# Substitutions in a nanobody designed against protein VAC14 homolog

Target, protein VAC14 homolog: MSDKDYSPLSSACVRALSDKLYDKRKAAALEIEKMVKDFAAVNNQEQISRLIRVLEEFAMSHNPHTRKGGLIGLAAVAIGLGTRVWHSLFC

Starting nanobody (both chains numbered sequentially): QVKLQESGGGLVQPGGSLRLSCASSVPLSNFLILGWYRQAPGKQRELVAGILSPTFTAYADSVKGRFTISRDDAKNTVFLQMNSLTTEDTAVYYCNARRLSNGGLQDYWGQGTQVTVSS

Modelled complex:
Amino acid sequence: MSDKDYSPLSSACVRALSDKLYDKRKAAALEIEKMVKDFAAVNNQEQISRLIRVLEEFAMSHNPHTRKGGLIGLAAVAIGLGTRVWHSLFC
Amino acid sequence: QVKLQESGGGLVQPGGSLRLSCASSVPLSNFLILGWYRQAPGKQRELVAGILSPTFTAYADSVKGRFTISRDDAKNTVFLQMNSLTTEDTAVYYCNARRLSNGGLQDYWGQGTQVTVSS
């Protein structure tokens, strides 16, 4: 069991992001998009920045499912920040 | 007061390369998103490249494989390496940075630097 603190992500969200099934990783990414919108609504840039750093760590993982989770999570952050042009470039 | 200053534009032959720089008056860590946009005469300003984190960058389809965005936090500078240039790349290139401020996302823009690709 990892003792590492991945806040603001919950332990459940971290597990879902690393899941072998795309649908579970996507569901976690949708929760991340909502988290980003909530943080932006209260002007909490520090929590968004921390979230990006955690997801970047996942995107650099040697585990391929964790790496995919980090990347879909970072895409969700970009969408939550209103960068819809970035979404179309990934589709 | 945030200021962004682009440099490195100029005249270049097709197939050539240029490296654009964008110097920020504040640390790049103040921003959530950094990017490059361009505007050709008679066209809308369009996203060229964006960077959210070291592993998460985005590119317009027309520049993928030819352009690379990067950042150097120690120098407070964002870069756009442009290779294999064509006349279709001729435009004014703008540096953009976004952060949260009171009331939502705030964009900061540089003044632009002209890139002209011509034989």

All structures and outcomes here were computed, and none was checked by experiment.

## 1. G50L+T55Y+A58P

Against the parent sequence, the G50L+T55Y+A58P candidate roughly tied on predicted affinity. In CDR2, T55 had hydrogen-bonded to target E56 and rested against target M60, while A58 had leaned on target W86 and L89. Y55 made no lasting contact, and L50 and P58 only grazed the target. The nanobody docked differently, so the tie said little about tolerance in the original pose. The parent stayed.

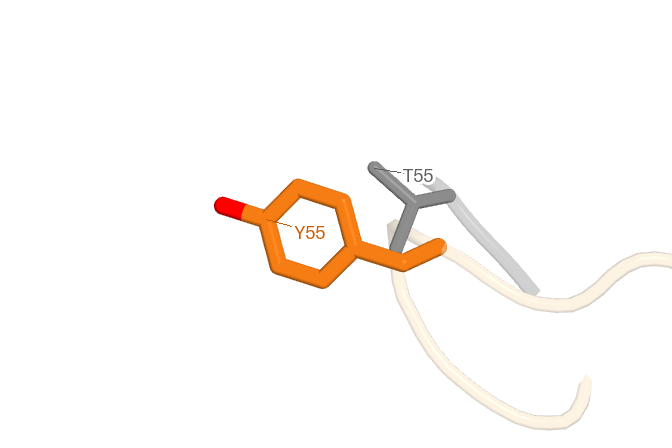
T55Y with the old binder overlaid on the new pose, old side chain gray and new orange, with no target residue (blue in close-ups) near enough to draw. Here and below, any dashes link polar atoms that lie close in one sampled model; the text goes by what most predictions agree on, which may be fewer bonds.

## 2. L32F+L52F+L100W

With L32F+L52F+L100W, modelled binding dropped sharply. Each substitution enlarged an interface leucine: L32 in CDR1 had lain against target Q45, I48 and L81, L52 in CDR2 against target I52, L74, V77 and W86, and L100 in CDR3 against target A40 and N43 through Q45. No reliable complex emerged, perhaps because three aromatic rings crowded these sites.

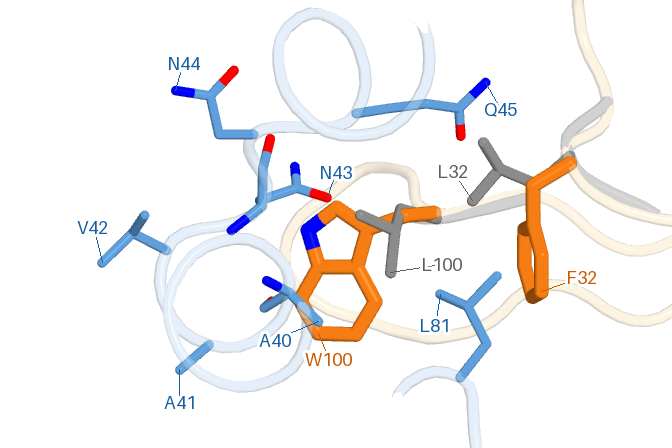
L100W and L32F overlaid on the parent's pose, near target A40, N43, Q45 and L81.

## 3. I33P+A58H+S101R

The prediction for I33P+A58H+S101R placed it far below the parent sequence. In CDR1, I33 had contacted target L81 and W86, whereas P33 merely brushed target L89. H58 met target F90 instead of W86 and L89, and position 101 remained peripheral. The pose shifted and framework L47 lost target V85 and W86, suggesting that the hold around that tryptophan mattered.

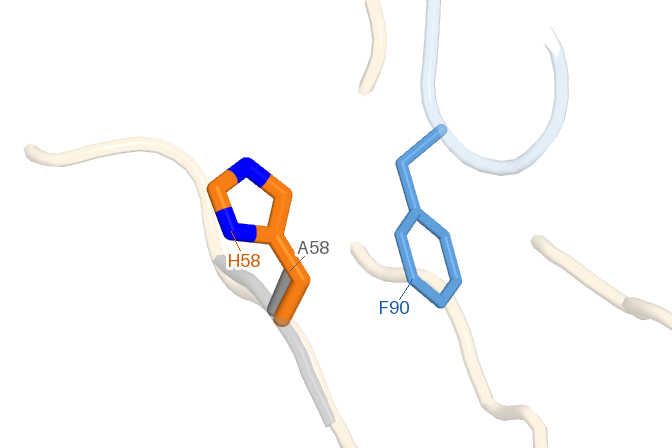
A58H beside target F90, with the old binder overlaid on the new pose.

## 4. G50R+R98G+L100Y

For G50R+R98G+L100Y, the predicted consequence was a large loss in binding. Binder G50 had sat just within reach of target W86, possibly a poor place for a long, charged side chain. In CDR3, R98 had skimmed target L81 through T83, and L100 had supplied packing and a backbone hydrogen bond to target Q45. Without a trustworthy pose, the cause stayed unresolved.

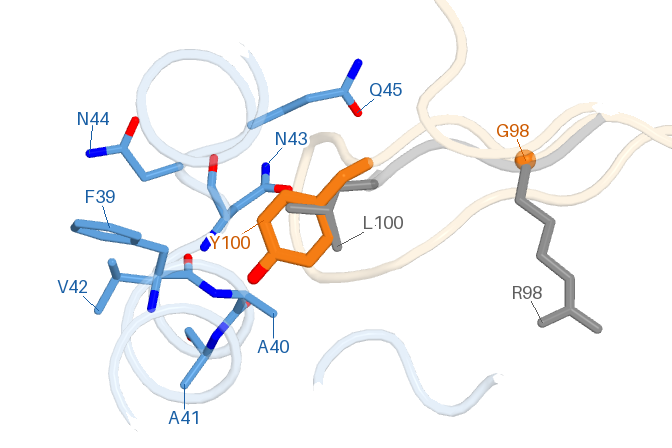
L100Y and R98G overlaid on the parent's pose, near target F39 through Q45.

## 5. L52N+T55S+R98S

Compared with the parent sequence, L52N+T55S+R98S lost on predicted affinity. Polar N52 kept only faint contact with the hydrophobic patch that leucine had filled. S55 retained a hydroxyl but not the hydrogen bonds to target E56, and S98 was out of contact. Binder F56 also lost target A75 and W86, and new contacts elsewhere apparently did not compensate.

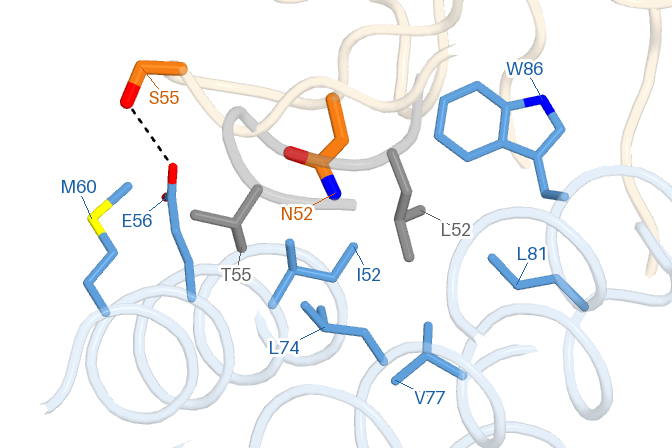
L52N and T55S with target I52, E56, M60, L74, V77 and W86.

## 6. I33S+P54T+F56L

Modelled binding fell steeply with I33S+P54T+F56L. Binder I33 and F56 had both contacted target W86, with F56 also covering target L74 and A75, while P54 had rested on target E56. The candidate could not be placed with confidence. Smaller side chains and a less rigid CDR2 were both plausible causes.

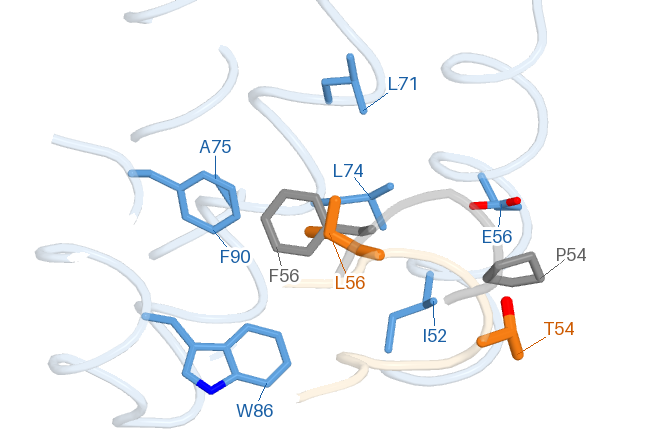
F56L and P54T overlaid on the parent's pose, near target E56, L74, A75 and W86.

## 7. S53Y+T57S+R98I

S53Y+T57S+R98I came out below the parent sequence in the prediction. Binder S53 had hydrogen-bonded to target E56, but Y53 only brushed target I52, and binder T55 lost its backbone bond to E56 too. Position 57 stayed off the interface and position 98 remained marginal. A bulky ring may have disturbed the short polar contacts around the glutamate.

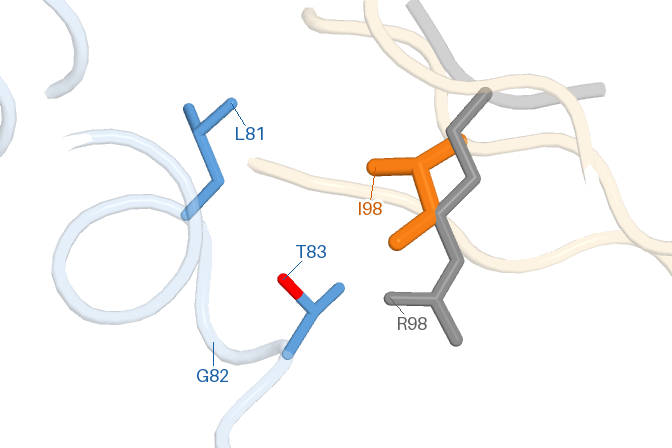
R98I beside target L81, G82 and T83.

## 8. L32N+Y59I

The computed effect of L32N+Y59I was a large loss in affinity. Binder N32 only grazed target Q45, I48 and L81, where leucine had fitted closely, and binder N30 lost its backbone hydrogen bond to Q45. Position 59 made no lasting contact either way. A polar amide on a largely hydrophobic surface was the likelier cause, although Y59I could have acted indirectly.

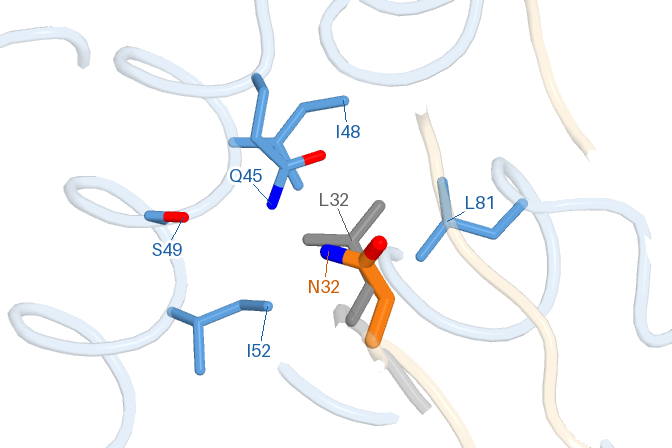
L32N with target Q45, I48, S49, I52 and L81.

## 9. N30T+L52I+S53F

Against the parent sequence, N30T+L52I+S53F lost heavily on predicted affinity. Binder N30 had bonded to target Q45 through the backbone, which threonine could in principle preserve. However, L52I moved a branch point within the hydrophobic patch, and S53F removed the hydroxyl serving target E56. The resulting pose was too uncertain to distinguish these effects.

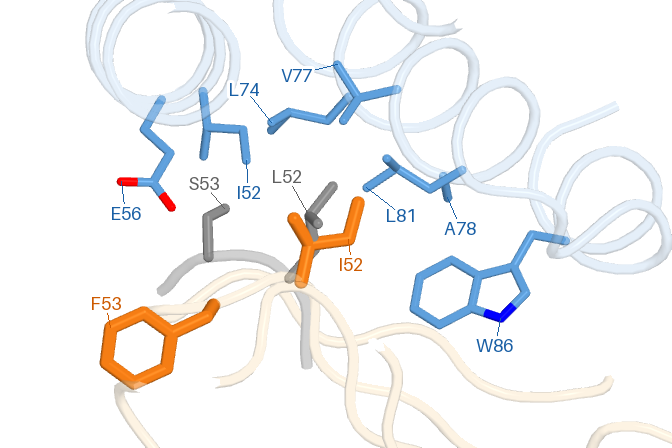
L52I and S53F with target I52, E56, L74, V77 and W86.

## 10. L32N+F56S+A58V

With L32N+F56S+A58V, binding dropped markedly in the model, and no dependable pose was found. Polar side chains replaced both the leucine facing target I48 and L81 and the ring covering target L74, A75 and W86. Valine added bulk beside target W86 and L89. Losing two hydrophobic contacts together was a plausible explanation.

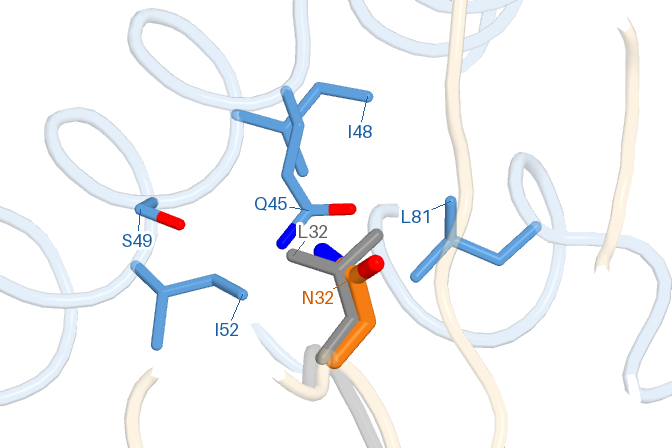
L32N overlaid on the parent's pose, near target Q45, I48 and L81.

## 11. L52P+R99K+S101R

The model put L52P+R99K+S101R far below the parent sequence, without settling on a credible complex. Binder R99 and S101 had only skimmed target Q45 and N43, respectively. L52 had been central, so suspicion fell on proline, which shortened its reach toward target L74 and V77 and constrained the backbone.

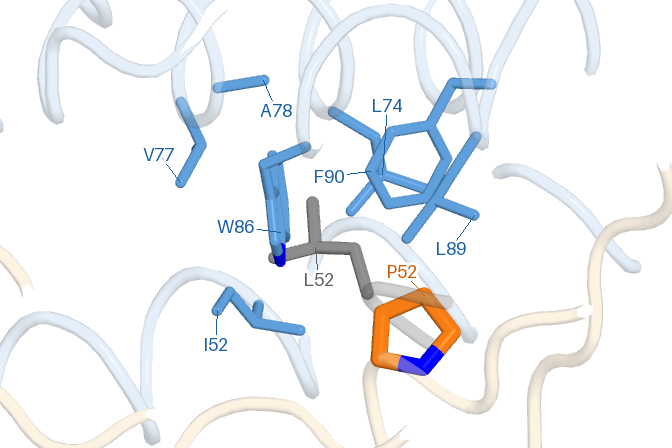
L52P with target I52, L74, V77 and W86.

## 12. T57V+L100F+L105Y

For T57V+L100F+L105Y, the predicted result was weaker binding. Binder F100 kept target A40 and the backbone bond to Q45, but traded packing against target N43 through Q45 for I48 and L81. In CDR3, Y105 hydrogen-bonded to the backbone of target L81 where leucine had made a hydrophobic contact, and V57 stayed clear. These exchanges did not clearly explain the loss.

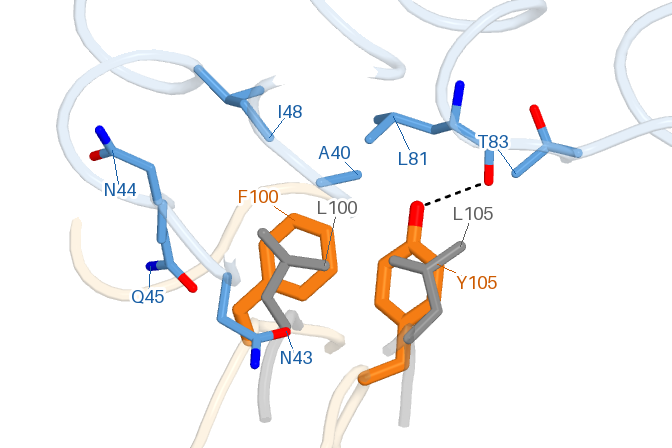
L100F and L105Y with target A40, Q45, I48, L81 and T83.

## 13. L34F+L52I+L100R

Relative to the parent sequence, L34F+L52I+L100R lost badly on predicted affinity and gave no convincing pose. Binder L34 had no regular target contact, so any effect there was probably on the nanobody's own structure. L52I again reshaped a central hydrophobic contact, while L100R put a charge where leucine had lain against target A40 and N43 through Q45.

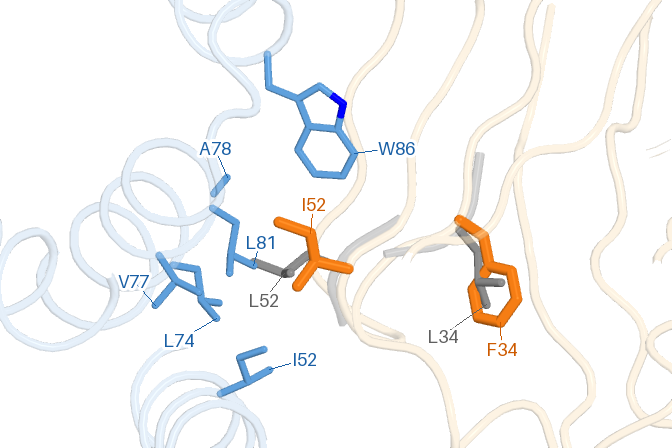
L52I and L34F overlaid on the parent's pose, near target I52, L74, V77 and W86.

## 14. T55R+T57Q+R98N

With T55R+T57Q+R98N, modelled binding rose. Binder R55 gave up threonine's side-chain hydrogen bond to target E56 but kept the backbone one, and lay along target E56, A59 and M60. Q57 brushed target F90, N98 lost arginine's marginal contacts, and framework L47 gained target L89. No single substitution could be credited from this comparison, and the candidate became the parent sequence.

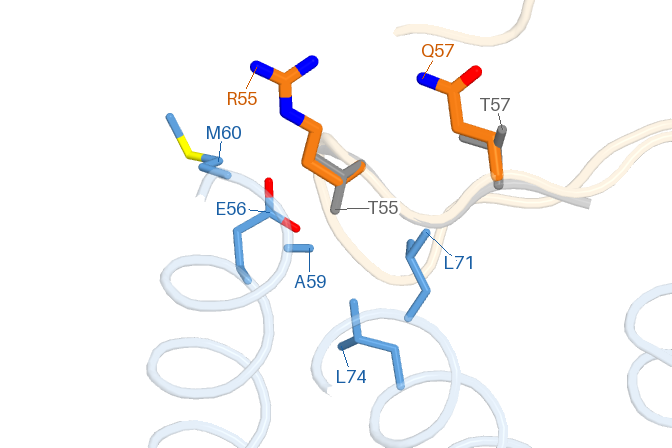
T55R and T57Q with target E56, A59 and M60.

## 15. I51V+R99Q+L105V

The prediction ranked I51V+R99Q+L105V below the new parent sequence. Little changed locally: binder V51 still grazed target W86, Q99 grazed target Q45, and V105 kept target L81. Elsewhere, binder P54 lost target E56 and binder F56 lost target A75, while other contacts formed. The contacts offered no clear explanation.

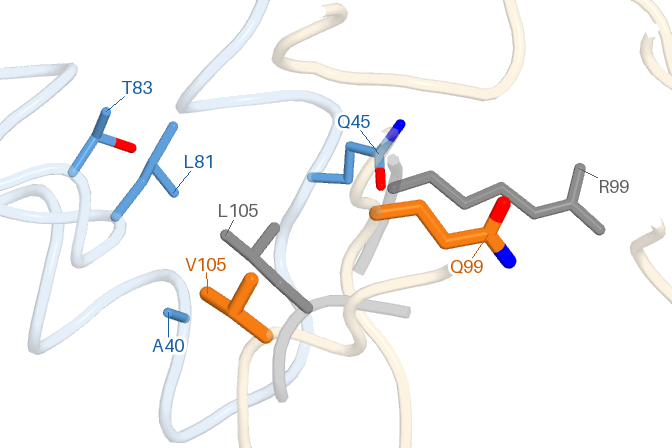
L105V and R99Q with target A40, Q45, L81 and T83.

## 16. R55T+Q57T

The computed consequence of R55T+Q57T was a gain in binding. Binder T55 no longer reached target A59 but recovered its side-chain hydrogen bond to E56, a likely contributor, while position 57 still just brushed target F90.

This candidate became the parent sequence and differed from the start only by R98N, so that substitution alone accounted for the net predicted gain. With N98 making no lasting target contact, the reason was unclear.

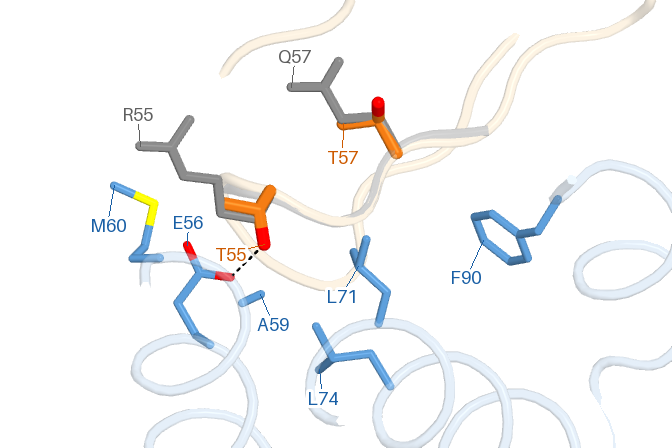
R55T and Q57T with target E56, A59, M60 and F90.

## 17. L52P+T57Q+S101A

Against the parent sequence, L52P+T57Q+S101A lost heavily on predicted affinity. Binder P52 let go of target L74 and V77 and only skimmed target I52 and F90. Binder P54 and T55 lost packing against target E56, while Q57 and A101 contributed little. Framework Y37 gained a hydrogen bond to target W86, apparently too little to replace the leucine.

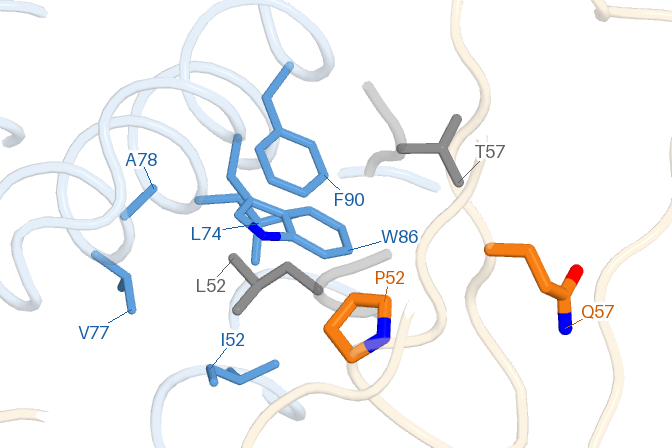
L52P and T57Q with target I52, L74, V77, W86 and F90.

## 18. I33E+L100F+S101D

With I33E+L100F+S101D, binding rose in the model. Binder E33 kept isoleucine's packing against target L81, T83 and W86 and added hydrogen bonds to T83 and W86. Glutamate plausibly suited the site because its methylenes could pack while its carboxylate accepted bonds from the hydroxyl and indole NH.

Binder F100 kept leucine's contacts and added target I48, while D101 only brushed target N43. Elsewhere, binder L52 gained target W86 and binder L32 lost target L81. The gain belonged to the set, particularly as L100F had also appeared in the weaker candidate 12. All three substitutions were kept.

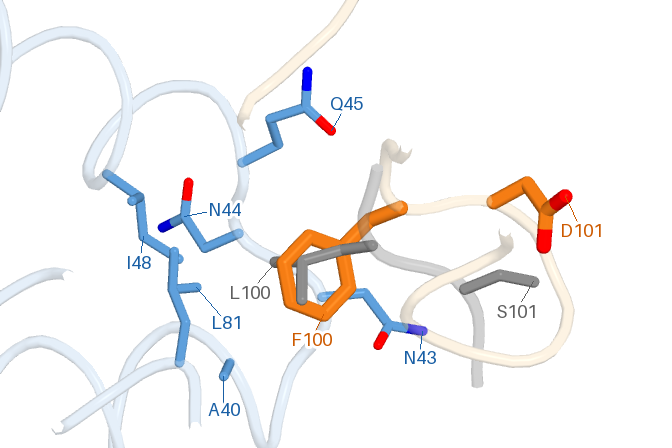
L100F and S101D with target A40, N43, Q45 and I48.

## The final design and what the target favored

The best design overall was candidate 18, carrying I33E+R98N+L100F+S101D. It had a confidently modelled interface and far better predicted binding than the start.

Final sequence: QVKLQESGGGLVQPGGSLRLSCASSVPLSNFLELGWYRQAPGKQRELVAGILSPTFTAYADSVKGRFTISRDDAKNTVFLQMNSLTTEDTAVYYCNANRFDNGGLQDYWGQGTQVTVSS

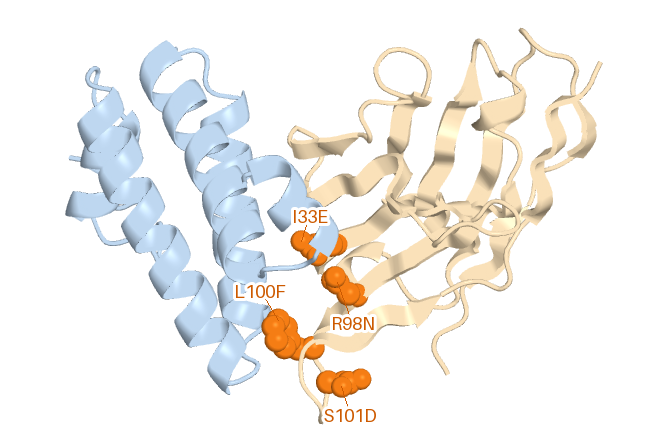
The final complex, with the target pale blue, the binder pale orange and side chains differing from the start as orange spheres.

The predictions favored hydrophobic coverage of the target's helices, mostly inferred from combined substitutions. Binder L52 covered target I52, L74, V77 and W86, and binder F56 covered target L74, A75, W86 and F90. Binder L32 met target Q45 and I48, small A58 fitted against target W86 and L89, and framework L47 met target V85. At binder position 100, leucine or phenylalanine suited the surface around target A40 and Q45.

Polar contacts complemented that packing. The favored arrangement had small hydroxyl side chains at binder 53 and 55 for target E56, with P54 between them, and glutamate at binder 33 for target T83 and W86. Binder positions 30 and 100 made backbone bonds to target Q45. Asparagine was favored over arginine at binder 98, despite lying outside the contacts.

The predictions argued against replacing binder L52, even with isoleucine, since every candidate that changed L52, L32 or F56 fared worse. Candidates with aromatics at binder 53, proline or serine at 33, or tryptophan, tyrosine or arginine at 100 also fell behind, making those choices ones to avoid, although none was tested alone.